# Fitting a nanobody to bacterial dihydrofolate reductase

A protein surface that mixes greasy side chains with long, charged ones poses a chemical problem: a binder must cover the nonpolar parts without stranding polar groups away from water. The target here, a bacterial dihydrofolate reductase, presented such a surface to a nanobody.

Target sequence: MKLILIAAVSKNGVIGKADALPWYIPEDLKHFKQMTTGKACLMGKRTFDSIMNRLKKPLPERESIVVSRQTDWQPPEGVKVFHSLEEALKYLEHHKEVMVIGGGQVYSQTIDKADKLILTEVHKEIDGDVLFPKFDKSLWNEVFREDHPEFSFVEYEKNEQ

Starting nanobody: EVQLVESGGGLVQPGGSLRLSCAASGFLFDDYAMSWVRQAPGKGLEWVATIDRYEGYPYYVDSVKGRFTISRDNAKKSLYLQMNSLRAEDTAVYYCARVPPGLTYLPKPGDFDHRGQGTLVTVSS

Backbone model:
């Protein structure tokens, strides 16, 4: 199993604010859909709820894997719920690729296990209260970069140390 | 022919809630970002919210953040606006609007290529 984190991150580490993204980059939303379609997407309950609130359905053409400590929540048909990250990763062990799509707590719990980071680096410092976990770039190789005026698509793979 | 039909407006007390709906037809709804705009009596159009076509991510004018929720259901070809904690200044005709493809910025009121006939929301004590 290859564990991949995908996120858009500002210059100062912001990935969101409580109710919305602090930027408008439609190319990144297209990129996210392209990179995640057909794959299992691992997420926290809050991220799942945000998707349901705006789409009224889970992400189309993706397998939704939700981690939540709530024991009395019933997910929609086709959505898998696990009460710990360890249980979710056990279920996913035979998947070729697993996309971690947020939120901040799930990113923090998974980044040390990740094989790849797919990041959109937003070229501005942005006010926000949800941060992507800090990671030591010396442990990662940049294997792809596509620069645009206000953002870059960047991919990092874990070094063999 | 592109049609956008709003419903769900009405009279409500301050602090109340309403849910607006917009039924879309005549185009591939899934392929378009969609917006709500509003016009208060005697004022110009104001952008309220936009929901993108890729992942349904919402964007709001600051005055409605935390109170309004835009959503879409592509299977039903429908756009929604849940309005909570309504205030007198939210009184307006609310229009469903289609965002033309290719915009790289949040749409301004003059950027929409189609707009419905609107539904009136009145917030009065």
């Amino acid at each position: 199993m290859k564990l991949i984190l995908i996120a858009a991150v500002s210059k100062n580490g912001v990935i969101g604010k409580a109710d919305a993204l602090p930027w408008y980059i439609p190319e990144d939303l297209k990129h996210f859909k392209q990179m995640t379609t057909g794959k299992a997407c691992l997420m926290g309950k809050r991220t799942f709820d945000s998707i349901m609130n705006r789409l009224k359905k889970p992400l189309p053409e993706r397998e939704s894997i939700v981690v939540s400590r709530q024991t009395d929540w019933q997910p929609p048909e086709g959505v898998k719920v696990f009460h710990s990250l360890e249980e979710a990763l056990k279920y996913l062990e035979h998947h070729k690729e697993v996309m971690v799509i947020g939120g901040g707590q799930v990113y923090s719990q998974t980044i040390d296990k990740a094989d790849k980071l797919i990041l959109t680096e937003v070229h501005k410092e942005i006010d926000g209260d949800v941060l992507f976990p800090k990671f030591d770039k010396s442990l990662w190789n940049e294997v792809f970069r596509e620069d645009h005026p206000e953002f870059s698509f960047v991919e990092y793979e874990k070094n063999e140390q | 022919e592109v049609q956008l039909v709003e419903s769900g407006g009405g009279l409500v007390q301050p602090g109340g809630s309403l849910r607006l709906s917009c039924a879309a037809s005549g185009f591939l709804f899934d392929d378009y970002a969609m917006s709500w705009v509003r016009q208060a009596p005697g004022k110009g159009l104001e952008w309220v919210a936009t929901i993108d076509r890729y992942e349904g991510y919402p964007y709001y004018v600051d005055s409605v953040k935390g109170r309004f929720t835009i959503s879409r259901d592509n299977a039903k070809k429908s756009l929604y606006l849940q309005m909570n904690s309504l205030r007198a200044e939210d009184t307006a005709v609310y229009y469903c609007a289609r965002v033309p493809p290719g915009l790289t910025y949040l749409p301004k009121p003059g950027d929409f290529d189609h707009r419905g006939q609107g539904t009136l929301v009145t917030v009065s004590s």

Residues are numbered sequentially along each chain, not by an antibody scheme. All structures and binding effects were computed, and only experiments could confirm them.

## 1. Tyr57 to Phe

The first candidate changed binder Tyr57, in CDR2, to Phe. The starting nanobody had no reliable placement, so the tyrosine's contacts were unknown. From what the model said, the substitution likely enhanced binding. Phe57 lay against target Leu29, Arg54 and Leu55, where a ring without a hydroxyl was probably easier to bury. This became the working design.

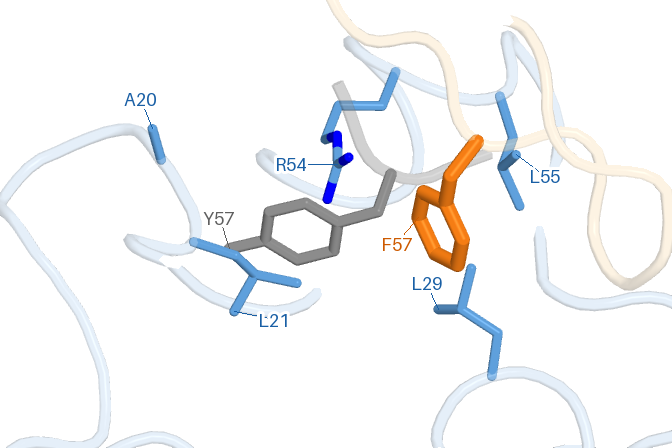
Tyr57 to Phe, old side chain gray and new orange, with target Leu29, Arg54, Leu55 and neighbours in blue. Each close-up shows one of several predicted models, with close polar atoms joined by dashes; the text goes by what most predictions agree on, which may be fewer bonds.

## 2. Tyr59 to Arg and Leu106 to Asp

Binder Tyr59 in CDR2 and Leu106 in CDR3, both resting against target Tyr24, became Arg and Asp. The pair sharply lowered predicted affinity. The nanobody could no longer be placed reliably. Charged groups probably made poor partners for the target's ring, though neither substitution was isolated.

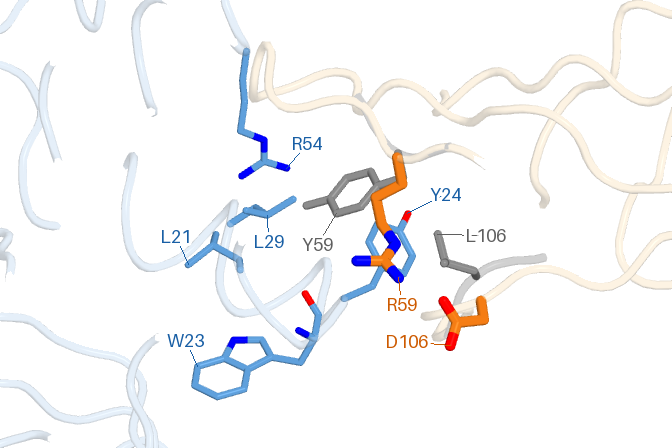
Tyr59 to Arg and Leu106 to Asp, overlaid on the earlier pose, near target Trp23 and Tyr24.

## 3. Tyr105 to Arg

Binder Tyr105, in CDR3, only grazed target Tyr24. Once Arg was introduced, the nanobody became a tighter binder in the model, and the substitution was kept. Arg105 made similarly faint contact, so the contacts did not explain the gain.

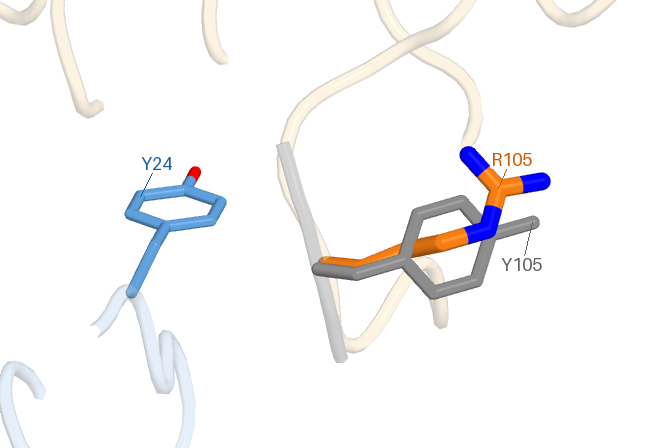
Tyr105 to Arg beside target Tyr24.

## 4. Pro58 to Gly and Tyr59 to Trp

Binder Pro58 leaned on target Arg54 and hydrogen-bonded to it through the backbone, while binder Tyr59 met target Tyr24. According to the model, replacing them with Gly and Trp likely enhanced binding. Both entered the working design.

Gly58 added backbone-to-backbone hydrogen bonding with target Arg54, and Trp59 spanned target Tyr24, Leu29 and Arg54. Binder Phe57 now reached target Leu59, and framework Thr69 met target Lys56. Glycine's flexibility may have let the backbones align while the larger ring covered more surface, but the credit could not be divided.

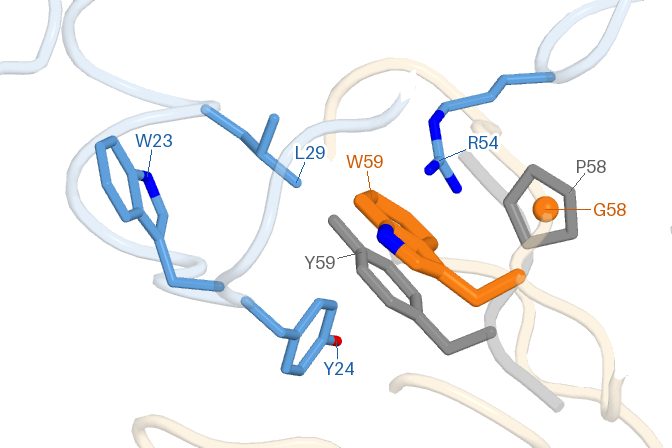
Pro58 to Gly and Tyr59 to Trp with target Tyr24, Leu29 and Arg54.

## 5. Gly58 to Gln and Thr104 to Tyr

Binder Gly58, bonded to target Arg54, became Gln, and CDR3 Thr104, which touched and hydrogen-bonded to target Glu150, became Tyr. Together they greatly lowered computed affinity, leaving no dependable pose. Lost backbone freedom or crowding by the new ring could have been responsible.

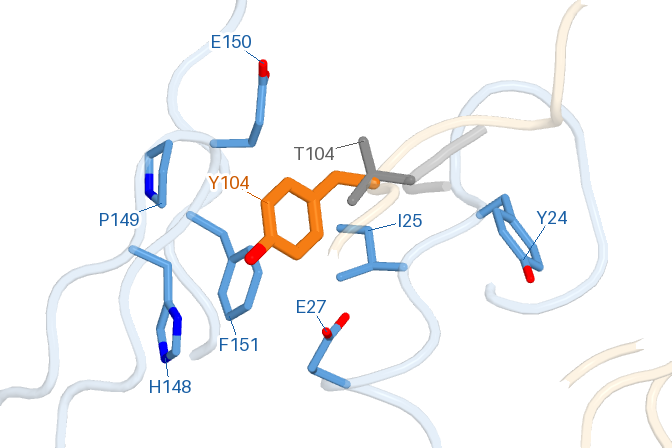
Thr104 to Tyr near target Ile25, Glu27 and Glu150.

## 6. Ala33 to Ser

Binder Ala33, in CDR1, brushed target Tyr24. With Ser introduced, the nanobody was predicted to bind neither more tightly nor more weakly, and Ala stayed. Ser33 hydrogen-bonded to that tyrosine, which binder Thr50 also now contacted. The bond perhaps only repaid the cost of taking a hydroxyl out of water.

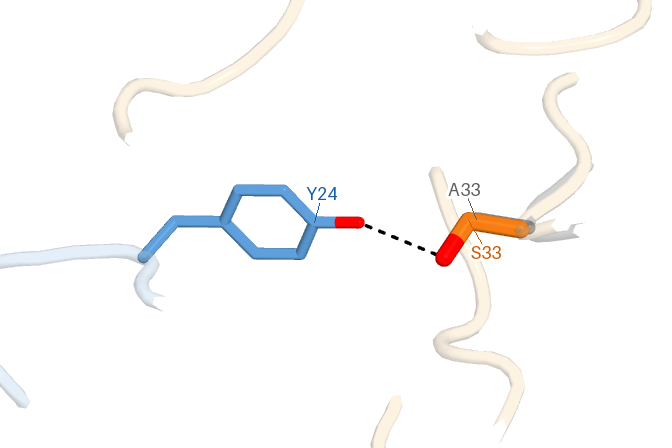
Ala33 to Ser beside target Tyr24.

## 7. Leu103 to Tyr

Binder Leu103, in CDR3, lightly touched target Tyr24 and Pro26. From what the model said, Tyr here likely diminished binding. It kept only the faint contact with Pro26, a difference too small to explain the result well.

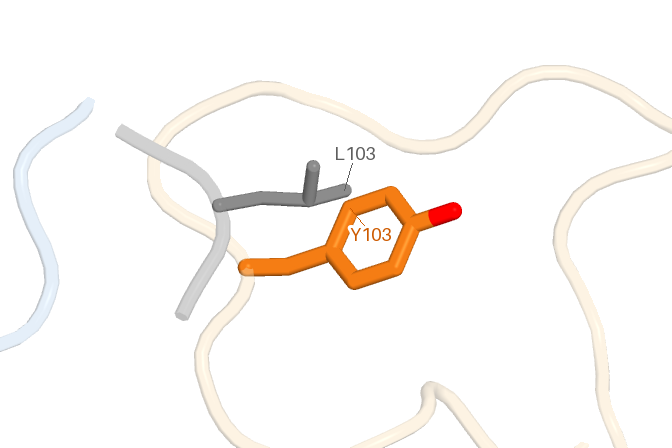
Leu103 to Tyr, with no target residue close enough to draw.

## 8. Tyr54 to Glu

Binder Tyr54, in CDR2, covered target Pro26, Leu29 and Lys30, and its backbone hydrogen-bonded to target Lys33. Substituting Glu lowered predicted affinity. The backbone bond and the Lys30 contact survived, but packing against Pro26 and Leu29 vanished. Nearby lysines apparently could not compensate the acid for the missing ring.

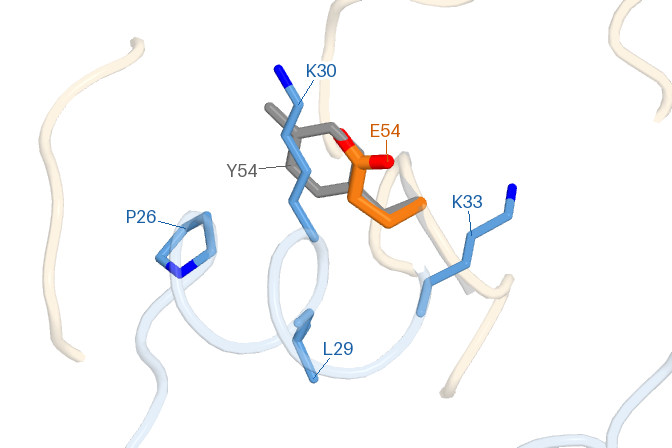
Tyr54 to Glu with target Pro26, Leu29, Lys30 and Lys33.

## 9. Tyr54 to Phe

The same binder tyrosine, over target Pro26, Leu29 and Lys30, next became Phe. The modelled nanobody was neither a tighter nor a weaker binder, so Tyr remained. Phe preserved every contact. Taken with the Glu result, this suggested that the ring mattered and the hydroxyl was dispensable.

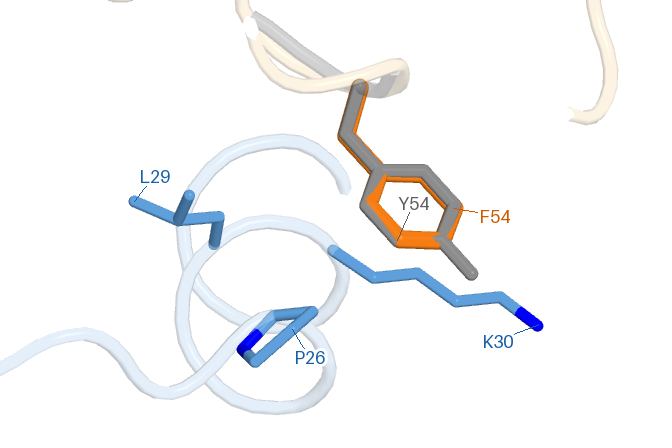
Tyr54 to Phe with target Pro26, Leu29 and Lys30.

## 10. Thr104 to Glu

Binder Thr104, the hydrogen-bonding partner of target Glu150, became Glu. The model indicated that this likely diminished binding severely, and it gave no trustworthy placement. Repulsion between carboxylates was a plausible cause. Size may also have counted, since the earlier candidate carrying Tyr here lost its pose too.

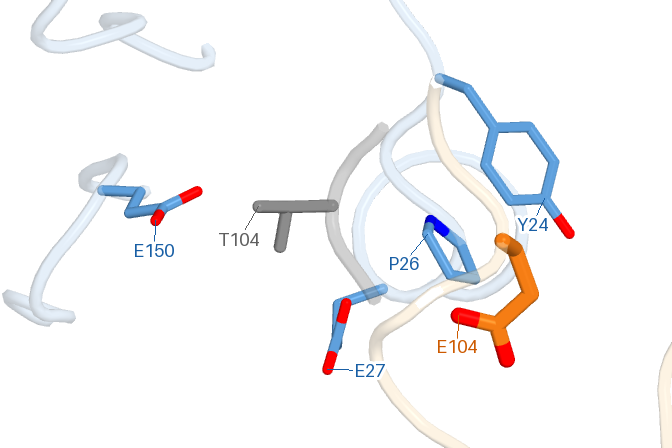
Thr104 to Glu, overlaid on the earlier pose, near target Glu27 and Glu150.

## 11. Leu106 to Arg

Binder Leu106 sat against target Tyr24. Changing it to Arg lowered expected affinity steeply. Arg106 still met that ring and hydrogen-bonded to the backbone of target Leu21, but binder Thr104 lost its packing against target Glu150. The new bond probably could not offset a partly buried charge and a disturbed loop.

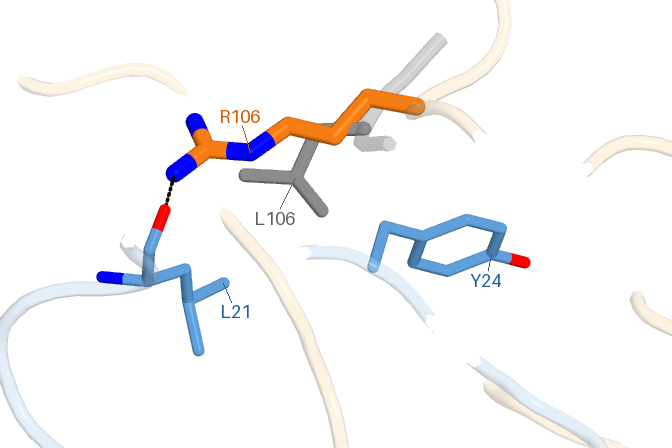
Leu106 to Arg with target Leu21 and Tyr24.

## 12. Arg105 to Ile

In the working design, binder Arg105 by now hydrogen-bonded to target Tyr24, backbone to backbone. Once Ile was introduced, the nanobody became a far weaker binder in the prediction. Ile105 contacted target Ile126 instead, the backbone bond passed to binder Thr104, and binder Asp52 met target Tyr24. The β-branched residue may have pulled CDR3 into a less favorable alignment.

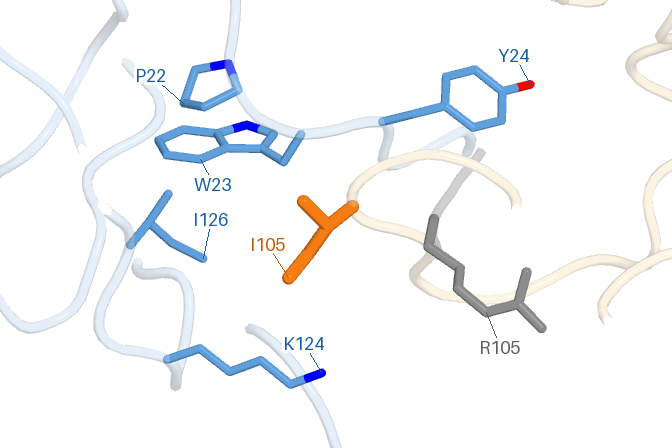
Arg105 to Ile near target Tyr24, Lys124 and Ile126.

## 13. Arg105 to Leu and Leu106 to Trp

Binder Arg105 and Leu106, which held target Tyr24 by backbone bonding and packing respectively, became Leu and Trp. By the model's account, this likely diminished binding greatly. Trp106 still lay against the tyrosine, but Leu105 lacked the backbone bond and merely skimmed target Tyr24 and Lys124. Losing that bond may again have mattered, although tryptophan's bulk could also have contributed.

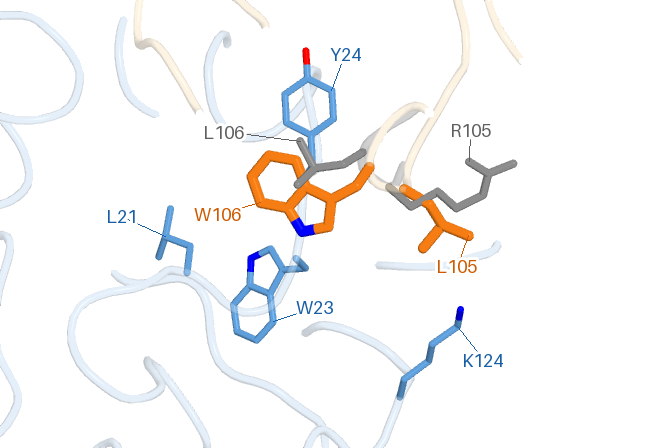
Arg105 to Leu and Leu106 to Trp near target Leu21, Tyr24 and Lys124.

## 14. Phe57 to Tyr and Gly58 to Pro

Binder Phe57 nestled among target Leu29, Arg54, Leu55 and Leu59, while binder Gly58 bonded to the Arg54 backbone. Restoring the original Tyr and Pro lowered predicted affinity.

Tyr57 traded target Leu55 and Leu59 for Leu21, and Pro58 touched target Arg54 without hydrogen bonding. Binder Tyr54, Trp59 and Thr69 also lost contacts, although binder Glu55 reached target Phe32. Proline has no amide hydrogen to donate, and the hydroxyl probably suited the leucine cluster poorly.

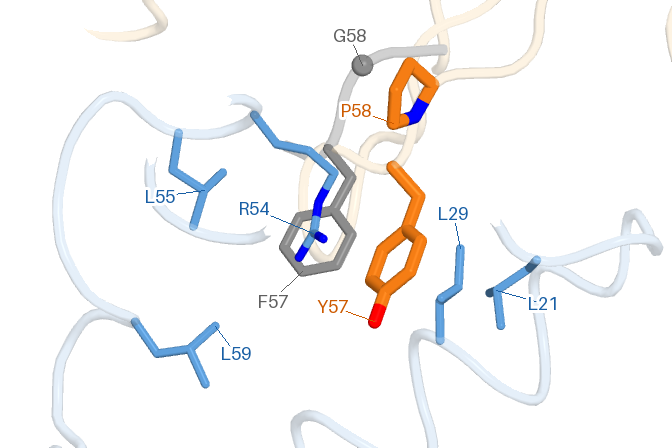
Phe57 to Tyr and Gly58 to Pro with target Leu29, Arg54, Leu55 and Leu59.

## 15. Ala33 to Ile

Binder Ala33 scarcely reached target Tyr24. With Ile in its place, the nanobody was computed to be a much weaker binder. Ile33 found target Leu21, as did binder Trp59, but the pose shifted. Binder Phe57 left target Leu59, and target Arg54 lost both its backbone pairing with Gly58 and its packing with Trp59. The added bulk seemingly pried CDR2 out of position.

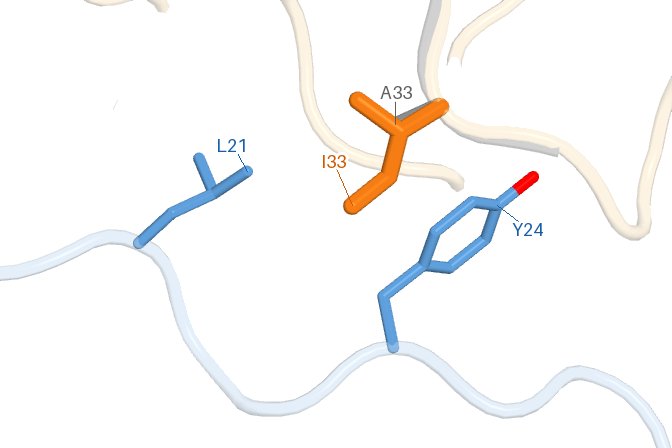
Ala33 to Ile, with the old binder overlaid on the new pose, near target Leu21 and Tyr24.

## 16. Arg53 to Pro

Binder Arg53, in CDR2, had no consistent contact with the target. From what the model said, Pro here likely enhanced binding, and it joined the working design.

Pro53 made no lasting contact either. Elsewhere, binder Thr50, Glu55 and Thr104 gained packing against target Tyr24, Leu29 and Ile25 respectively, while binder Tyr54 left Leu29. Proline restricts the backbone, so it may have acted indirectly by shaping the loop.

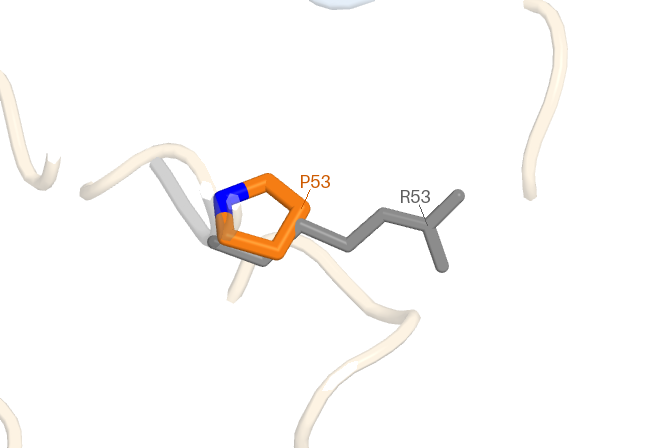
Arg53 to Pro, with no target residue close enough to draw.

## 17. Ala33 to Ser

Binder Ala33, still just grazing target Tyr24, became Ser in this new background. The substitution left predicted affinity essentially unchanged and was not kept. Ser33 again hydrogen-bonded to the tyrosine, while binder Thr69 lost target Lys56. As before, the bond probably did little more than replace one with water.

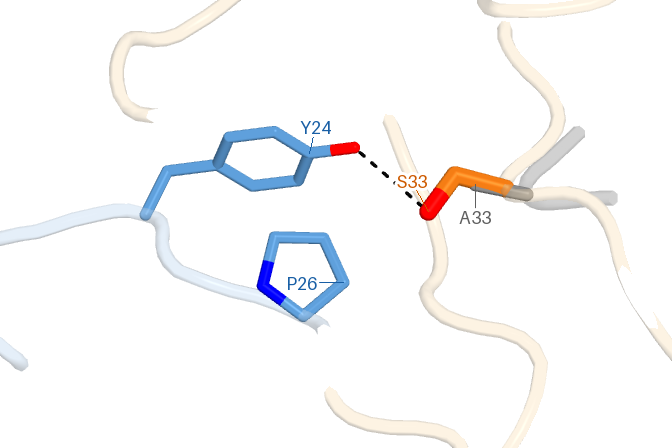
Ala33 to Ser with target Tyr24 and Pro26.

## What this target wants from a binder

The best design was candidate 16, predicted to bind far better than the start and with a confidently modelled interface. It carried Arg53 to Pro, Tyr57 to Phe, Pro58 to Gly, Tyr59 to Trp and Tyr105 to Arg.

Final sequence: EVQLVESGGGLVQPGGSLRLSCAASGFLFDDYAMSWVRQAPGKGLEWVATIDPYEGFGWYVDSVKGRFTISRDNAKKSLYLQMNSLRAEDTAVYYCARVPPGLTRLPKPGDFDHRGQGTLVTVSS

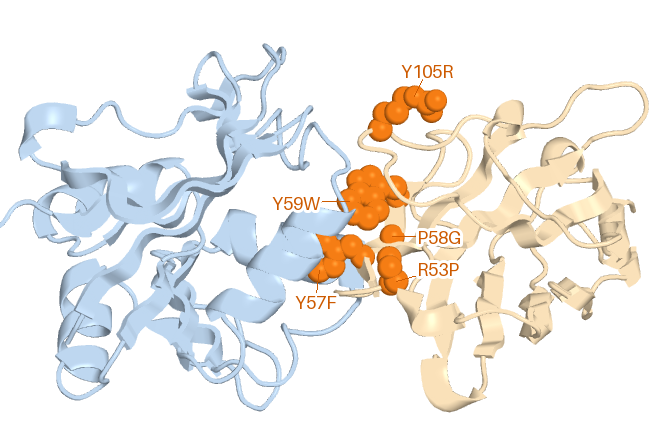
The final complex, target pale blue and binder pale orange, with side chains that differ from the start as orange spheres.

The predictions favored an interface carried mainly by CDR2: Phe57 in the target's leucine cluster, and Tyr or Phe at binder position 54 over target Pro26 and Lys30. Gly58 and Trp59 were favored as a pair, the first joining the backbone of target Arg54 and the second bridging to target Tyr24. Binder Pro53 seemed to support this loop, while binder Glu55, never varied, formed a salt bridge with target Arg62.

In CDR3, the predictions favored Leu103, a small, neutral Thr104 beside target Ile25 and Glu150, Arg105 with its backbone paired to target Tyr24, and nonpolar Leu106 against that ring. Binder position 33 was best kept small. They argued against bulk there, acids at binder positions 54 and 104, charge at 106, and aliphatic replacements at 105. New contacts were no guarantee of tighter predicted binding, especially when they disrupted the existing backbone pairings.